Engineer: A phenylalanine sits in one helix of this site, flanked by acidic residues. The target is a SprT-like domain-containing protein: MVLLTKQNLRKLYACFVRLPPFCNYRMPAPHKVTFKVVNDLDTYGWFVNDPPRIEISRLCEDFEKINETLLHEMIHCMLWYNKHKDFDAHGDKFNKYAEIVCNLYGYDKEEF

The starting minibinder is: MKLSFEEYIELMDYLVSKFIEKGVSLEEIVRYAKKLIQSSFESDEISEEVVEEVKEFLKENGIEFPFSLEKR

Modelled complex:
């Protein structure tokens, strides 16, 4: 059984901020980000700015989907924290970093 | 070896922390982080083969495998 908690999400975030690509950019400290586990039936995850919050849905039923979804939302967080106005869209900047994450960690770019 | 999500996070945190402490190259850190992430993608559990590869990498760098995970 996967134990999805806000505490475990923060610990995983703390790992990922020390890894590429996020280690090369400003990121909010783990204690400055709010993490929520939600029962959303349509969306795996969401990043909300000011104050920064990452939400992960219980639709994420395994390690793969939890990791993938958290990394996805962390790209939005990175873009926001580094003052990119298009942080909440899947535009060219998001896709650039999504490709980097997928190449580094073995995700399918078409499904990321 | 079967790792829970919490134990997987513990191992990831341990690896990143020890690699930074020992000055291991970022390329090596990513190589092993990918193995852990990729293993979890293929099942809900990390294979014993991947764990043994991580143990060998830690040994080569003078790093002890976490005792709490060793006793499983």
């Amino acid at each position: 059984m996967v134990l999805l908690t806000k505490q475990n999400l923060r610990k995983l975030y703390a790992c990922f901020v020390r890894l590429p690509p996020f280690c090369n950019y400003r990121m909010p400290a783990p204690h400055k980000v709010t993490f929520k586990v939600v029962n959303d039936l349509d969306t795996y995850g969401w990043f909300v700015n000011d104050p920064p919050r990452i939400e992960i849905s219980r639709l994420c039923e395994d390690f793969e989907k939890i990791n993938e979804t958290l990394l996805h939302e962390m790209i939005h967080c990175m873009l926001w924290y580094n003052k990119h106005k298009d942080f909440d869209a899947h535009g060219d900047k998001f896709n650039k970093y999504a490709e980097i994450v997928c190449n580094l960690y073995g995700y399918d770019k078409e499904e990321f | 070896m079967k790792l829970s999500f919490e134990e997987y996070i513990e191992l990831m945190d341990y690896l990143v922390s020890k690699f930074i402490e020992k000055g291991v190259s970022l390329e090596e850190i990513v190589r092993y982080a990918k193995k852990l992430i990729q293993s979890s993608f293929e099942s809900d559990e990390i294979s014993e083969e991947v764990v043994e590869e991580v143990k060998e990498f830690l040994k080569e760098n003078g790093i002890e495998f976490p005792f709490s995970l060793e006793k499983r």

How do they meet?

Analyst: The binder's first two helices lie across that residue, the target's Phe63, and reach toward its Arg18 and Pro20. All structures and outcomes here are computed, and none comes from an experiment.

Engineer: What about F5V with D13F? The binder's Phe5 packs against the target's Val2, Asn8, Leu12, Phe63 and Ile66, while Asp13 touches Cys15 and pairs with Arg18.

Analyst: Predicted affinity is far lower, with no reliable pose. Shrinking a hydrophobic anchor and removing a salt bridge could each contribute.

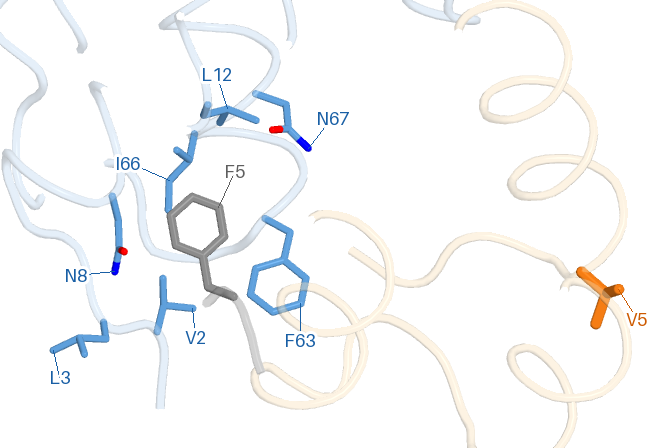
F5V, overlaid on the earlier pose near the target's Leu12, Phe63 and Ile66, with the old side chain gray, the new orange and target residues blue. These views use one predicted model apiece and draw its polar contacts as dashes; the description keeps to bonds found in a majority of the models.

Engineer: And Y8F with I37F? Tyr8 hydrogen-bonds to the target's Asn67, and Ile37 contacts its Tyr105 and Tyr107.

Analyst: The pair is predicted to weaken binding greatly, and the binder's placement becomes uncertain. A hydroxyl disappears, and the ring at 37 may crowd the site.

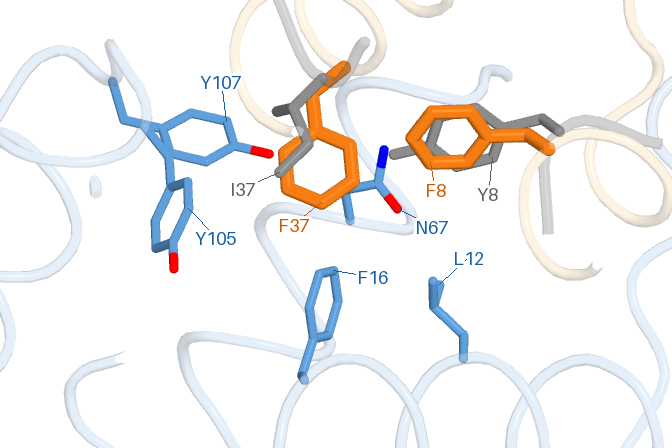
I37F and Y8F, overlaid on the earlier pose near the target's Asn67, Tyr105 and Tyr107.

Engineer: Suppose Y8F comes with I9Y and F41Q. Ile9 rests against the target's Asn8, Lys11 and Leu12, and Phe41 against its Glu64, Gly106 and Tyr107.

Analyst: That is expected to reduce affinity. The binder shifts: Phe8 meets the target's Phe63, Tyr9 its Lys11 and Cys15, and Gln41 its Asp62, Phe63 and Glu64. Tyrosine's bulk may displace the first helix.

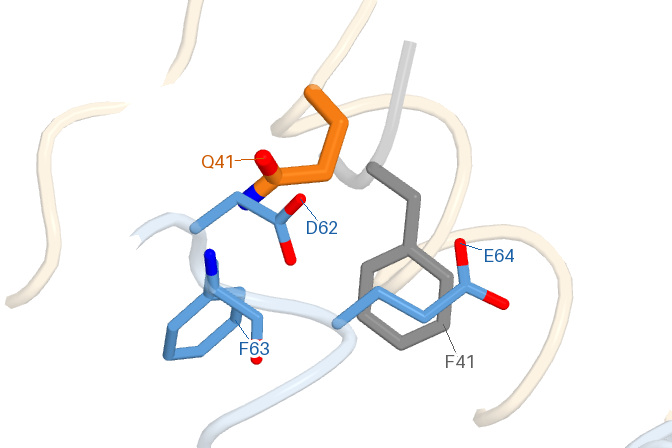
F41Q by the target's Asp62, Phe63 and Glu64, with the old binder overlaid on the new pose.

Engineer: What if those Tyr8 and Phe41 contacts are changed by Y8L and F41K?

Analyst: This design is predicted to strengthen binding and replaces the start as the reference. Leu8 packs on the target's Phe63, and Lys41 forms a salt bridge with its Glu64. Both plausibly suit a hydrophobic spot with an acidic rim, though neither is isolated.

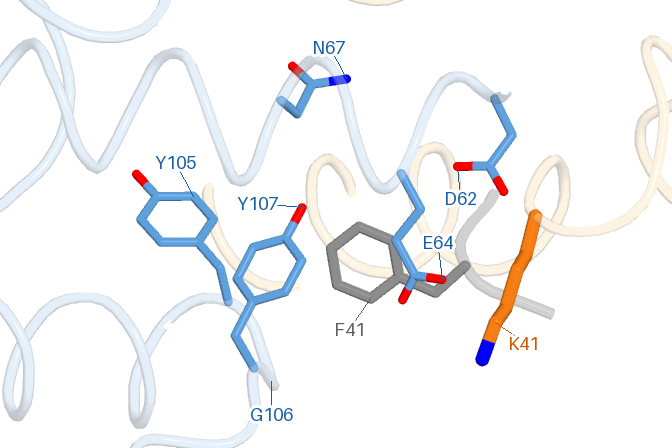
F41K near the target's Asp62, Glu64 and Tyr107.

Engineer: How about D44N, in the binder's loop? Asp44 only grazes the target's Met1.

Analyst: Predicted affinity is essentially unchanged, so the reference stands. Asn44 brushes the target's Asp62 and Phe63, probably too lightly for the lost charge to matter.

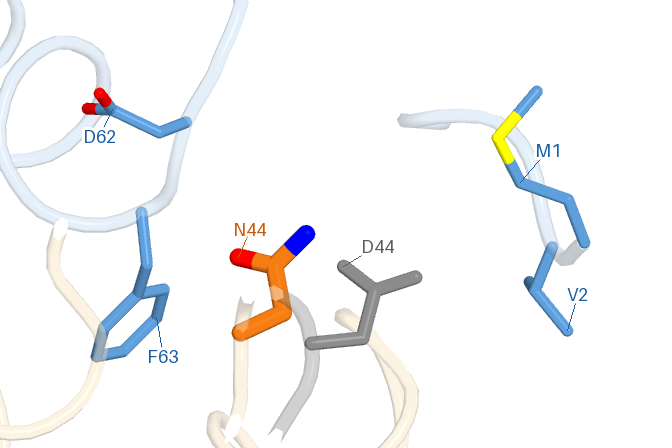
D44N near the target's Met1, Asp62 and Phe63.

Engineer: Then L8M and K41N, at the residues meeting the target's Phe63 and Glu64?

Analyst: They are predicted to be tolerated, without improving on the reference. Met8 keeps the packing, while Asn41 loses the salt bridge and scarcely reaches the target's Asp62. That bridge therefore looks dispensable.

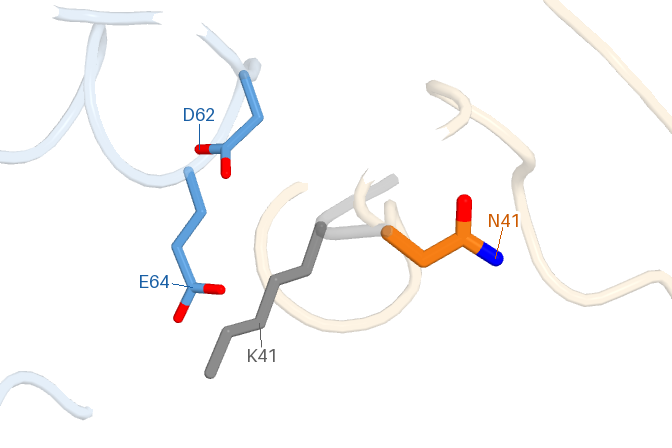
K41N beside the target's Asp62 and Glu64.

Engineer: What about I9V, L26P and D44N? Ile9 now touches the target's Asn8, Lys11, Leu12 and Phe63, Leu26 its Pro20, and Asp44 almost nothing.

Analyst: Together they are expected to enhance affinity, giving a new reference. Val9 releases Phe63, Pro26 keeps Pro20, and Asn44 stays peripheral. The binder's Glu6 gains a hydrogen bond to the target's Asn8. Since D44N alone made little difference, a closer fit from valine, or proline steadying the second helix's start, seems likelier.

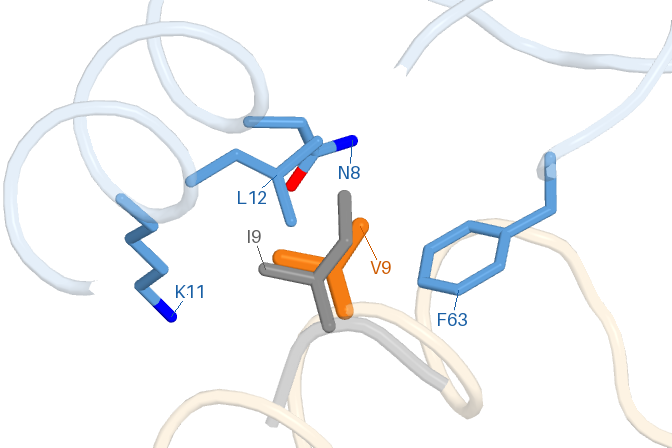
I9V among the target's Asn8, Lys11, Leu12 and Phe63.

Engineer: And I20V with I37V? Ile20 lies against the target's Arg18, and Ile37 against its Phe63, Glu64, Asn67 and Tyr107.

Analyst: Predicted affinity is lower. Val20 hardly reaches Arg18, and Val37 loses Tyr107. Each drops a methyl group, which probably loosens the packing.

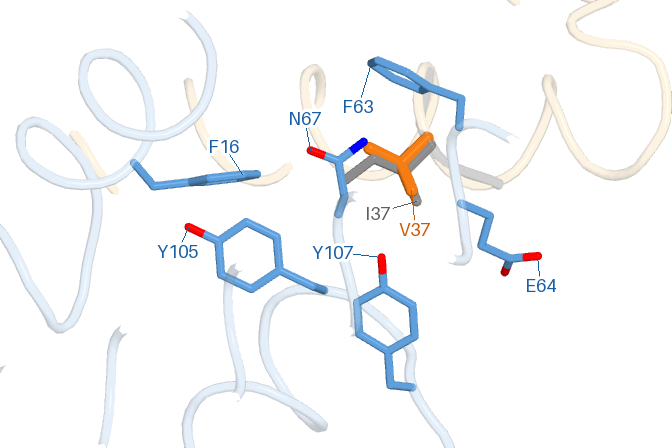
I37V near the target's Phe63, Glu64, Asn67 and Tyr107.

Engineer: Consider L8I, V9Y and V16W. Leu8 contacts the target's Phe63, Val9 its Asn8, Lys11 and Leu12, and Val16 its Cys15 and Leu19.

Analyst: The combination is predicted to be severely damaging, and no dependable pose emerges. Large rings replacing valines may keep the first helix from seating.

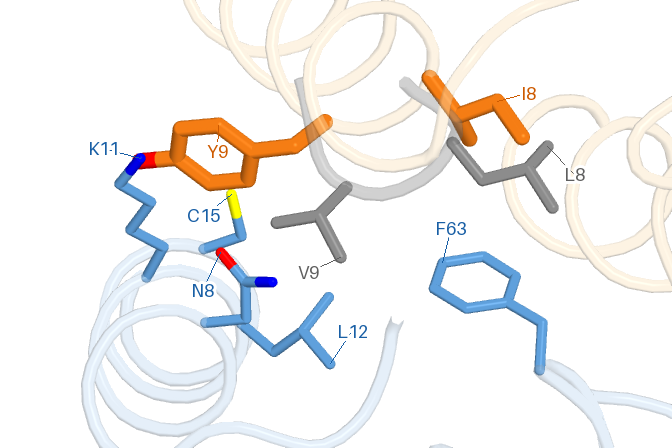
V9Y and L8I near the target's Lys11, Leu12 and Phe63.

Engineer: What of F5W, I37E and N44K? Phe5 sits among the target's Val2, Leu4, Asn8, Phe63 and Ile66, Ile37 by its Phe63 and Glu64, and Asn44 at the edge.

Analyst: Expected affinity falls sharply. Trp5 moves to the target's Leu3, Glu61 and Asp62, and Lys44 finds no lasting partner. Glu37 hydrogen-bonds to the target's Asn67 and Tyr107 but sits near its Glu64. Charge repulsion and the displaced anchor probably outweigh those bonds.

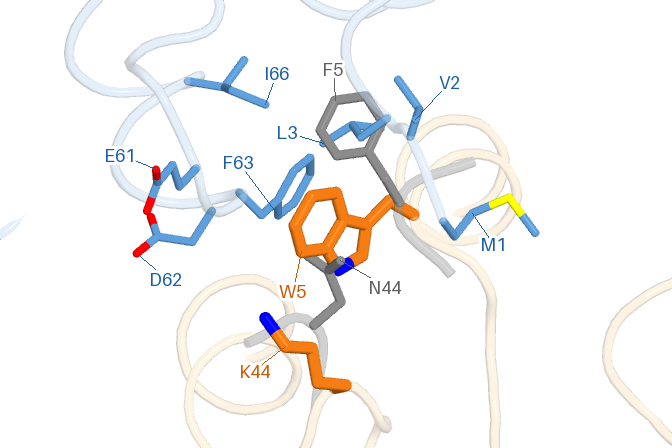
F5W and N44K near the target's Leu3, Glu61, Asp62 and Phe63.

Engineer: And L8Y with V30A? Leu8 meets the target's Phe63, and Val30 its Leu19, Pro20, Leu104 and Tyr105.

Analyst: Predicted binding holds about level, and the reference stays. Tyr8 touches Phe63 and regains the hydrogen bond to the target's Asn67, while Ala30 keeps only Pro20 and Tyr105. Either both substitutions are mild or they offset each other.

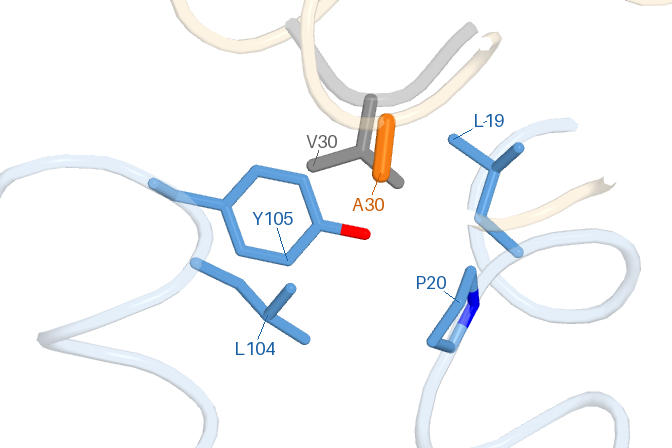
V30A near the target's Leu19, Pro20, Leu104 and Tyr105.

Engineer: How do I37Y, Q38E and E42D fare? Ile37 contacts the target's Phe63, Glu64, Asn67 and Tyr107, Gln38 skims its Tyr105 and Gly106, and Glu42 makes a backbone hydrogen bond with its Asp62.

Analyst: They are predicted to weaken binding. Tyr37 trades Glu64 and Asn67 for Tyr105, Glu38 has no stable contact, and Asp42 lies close to Asp62's like charge. An ill-fitting ring or repulsion could be responsible.

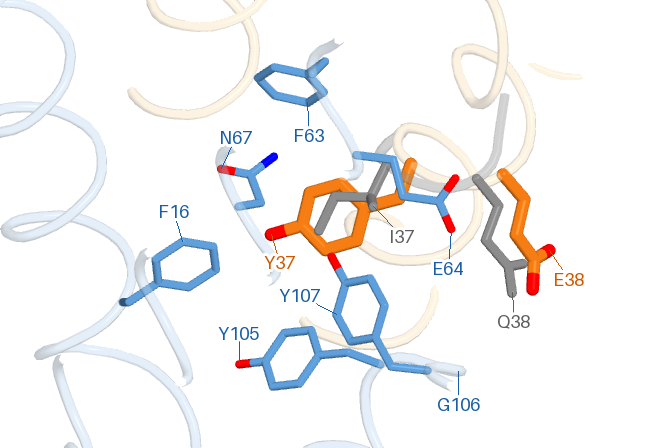
I37Y and Q38E near the target's Phe63, Tyr105, Gly106 and Tyr107.

Engineer: What about V9N, V16E and V30Y? These valines cover the target's Leu12, Cys15 and Leu104, respectively, among other residues.

Analyst: Predicted affinity is much lower, and the pose is unresolved. Polar groups on hydrophobic surface, plus extra bulk at 30, are plausible causes.

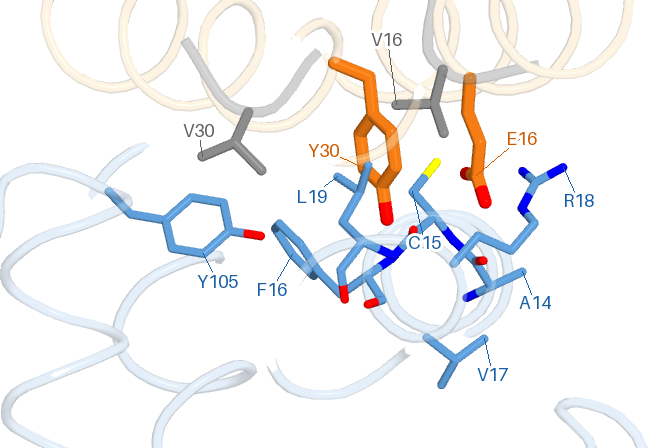
V30Y and V16E, overlaid on the earlier pose near the target's Cys15, Leu19 and Tyr105.

Engineer: And S40A, E60K and K71R? Ser40 touches the target's Phe63, while Glu60 and Lys71 have no consistent target contact.

Analyst: This set is predicted to be advantageous and becomes the reference. Ala40 stays on Phe63, and Lys60 and Arg71 remain off the interface. The binder's Ile37 gains the target's Phe16, and Gln38 hydrogen-bonds to the target's Tyr105 backbone. Alanine may suit both the helix and the neighboring ring, but cannot be credited alone.

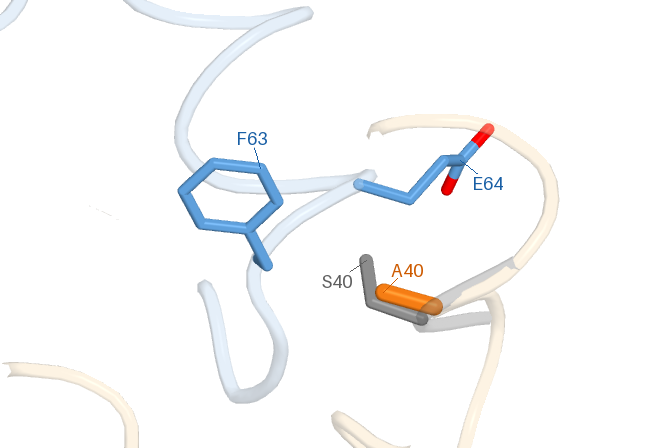
S40A beside the target's Phe63 and Glu64.

Engineer: What does L58F do? Leu58, in the binder's third helix, has no regular contact with the target.

Analyst: It is expected to enhance affinity, so it joins the reference. Phe58 also stays off the target, though the binder's Met12, Val16 and Pro26 gain the target's Cys15, Arg18 and Leu19, respectively, as other contacts lapse. Its own contacts offer no explanation; it may adjust the binder's internal packing.

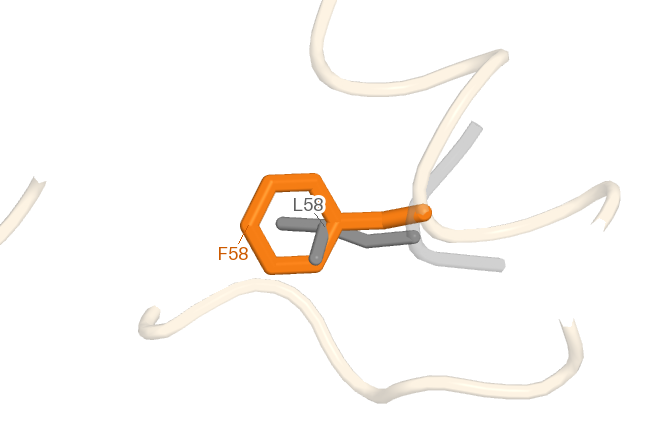
L58F, with no target residue close enough to draw.

Engineer: And M12R, I29V and V30I? Met12 lies on the target's Leu12, Cys15 and Phe63, Ile29 on its Leu19, and Val30 on its Pro20, Leu104 and Tyr105.

Analyst: They are predicted to weaken binding markedly. Arg12 touches the target's Cys15 and Phe16, Val29 loses contact, and Ile30 meets its Leu19 and Tyr105. Putting a charge into this hydrophobic center is a likely cost, though not separable from the others.

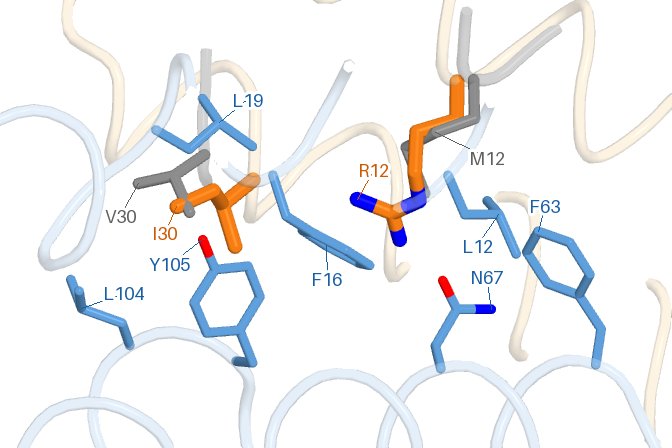
M12R and V30I near the target's Leu12, Phe16, Leu19 and Tyr105.

Engineer: Which design is best overall?

Analyst: The one completed by L58F, which also carries Y8L, I9V, L26P, S40A, F41K, D44N, E60K and K71R. Its predicted affinity is far above the start's, with a confidently modelled interface: MKLSFEELVELMDYLVSKFIEKGVSPEEIVRYAKKLIQSAKESNEISEEVVEEVKEFFKKNGIEFPFSLERR

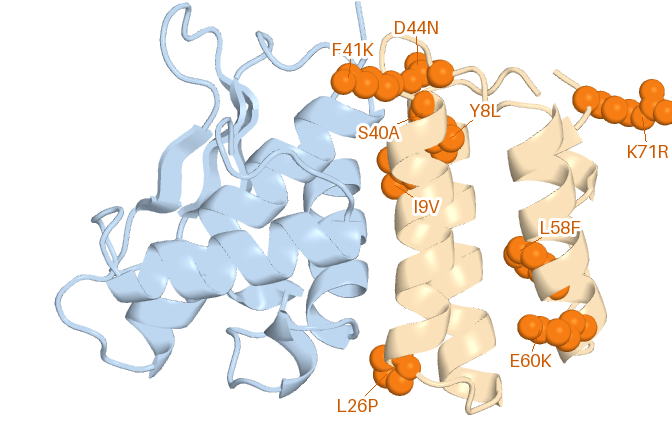
The final complex, with the target pale blue, the binder pale orange and side chains differing from the start as orange spheres.

Engineer: So what does this target want from a binder?

Analyst: The predictions favor hydrophobic side chains of matched size, though most evidence comes from combined substitutions. The binder's Phe5, Leu8, Met12, Ile37 and Ala40 surround the target's Phe63, with methionine or tyrosine apparently acceptable at 8. Compact Val9 and Val16 cover the target's helix from Asn8 to Arg18, while Pro26, Ile29 and Val30 cover its patch of Leu19, Pro20, Leu104 and Tyr105.

Polar contacts belong at the rim: the binder's Asp13 and Ser17 with the target's Arg18, and Gln38 with its Tyr105 and Gly106. Positions 41 and 44 seem more flexible, and Phe58 is favored away from the interface. The predictions argue against resizing Phe5 or Ile37, placing large rings at 9, 16 or 30, and introducing charge at 12, 16 or 37.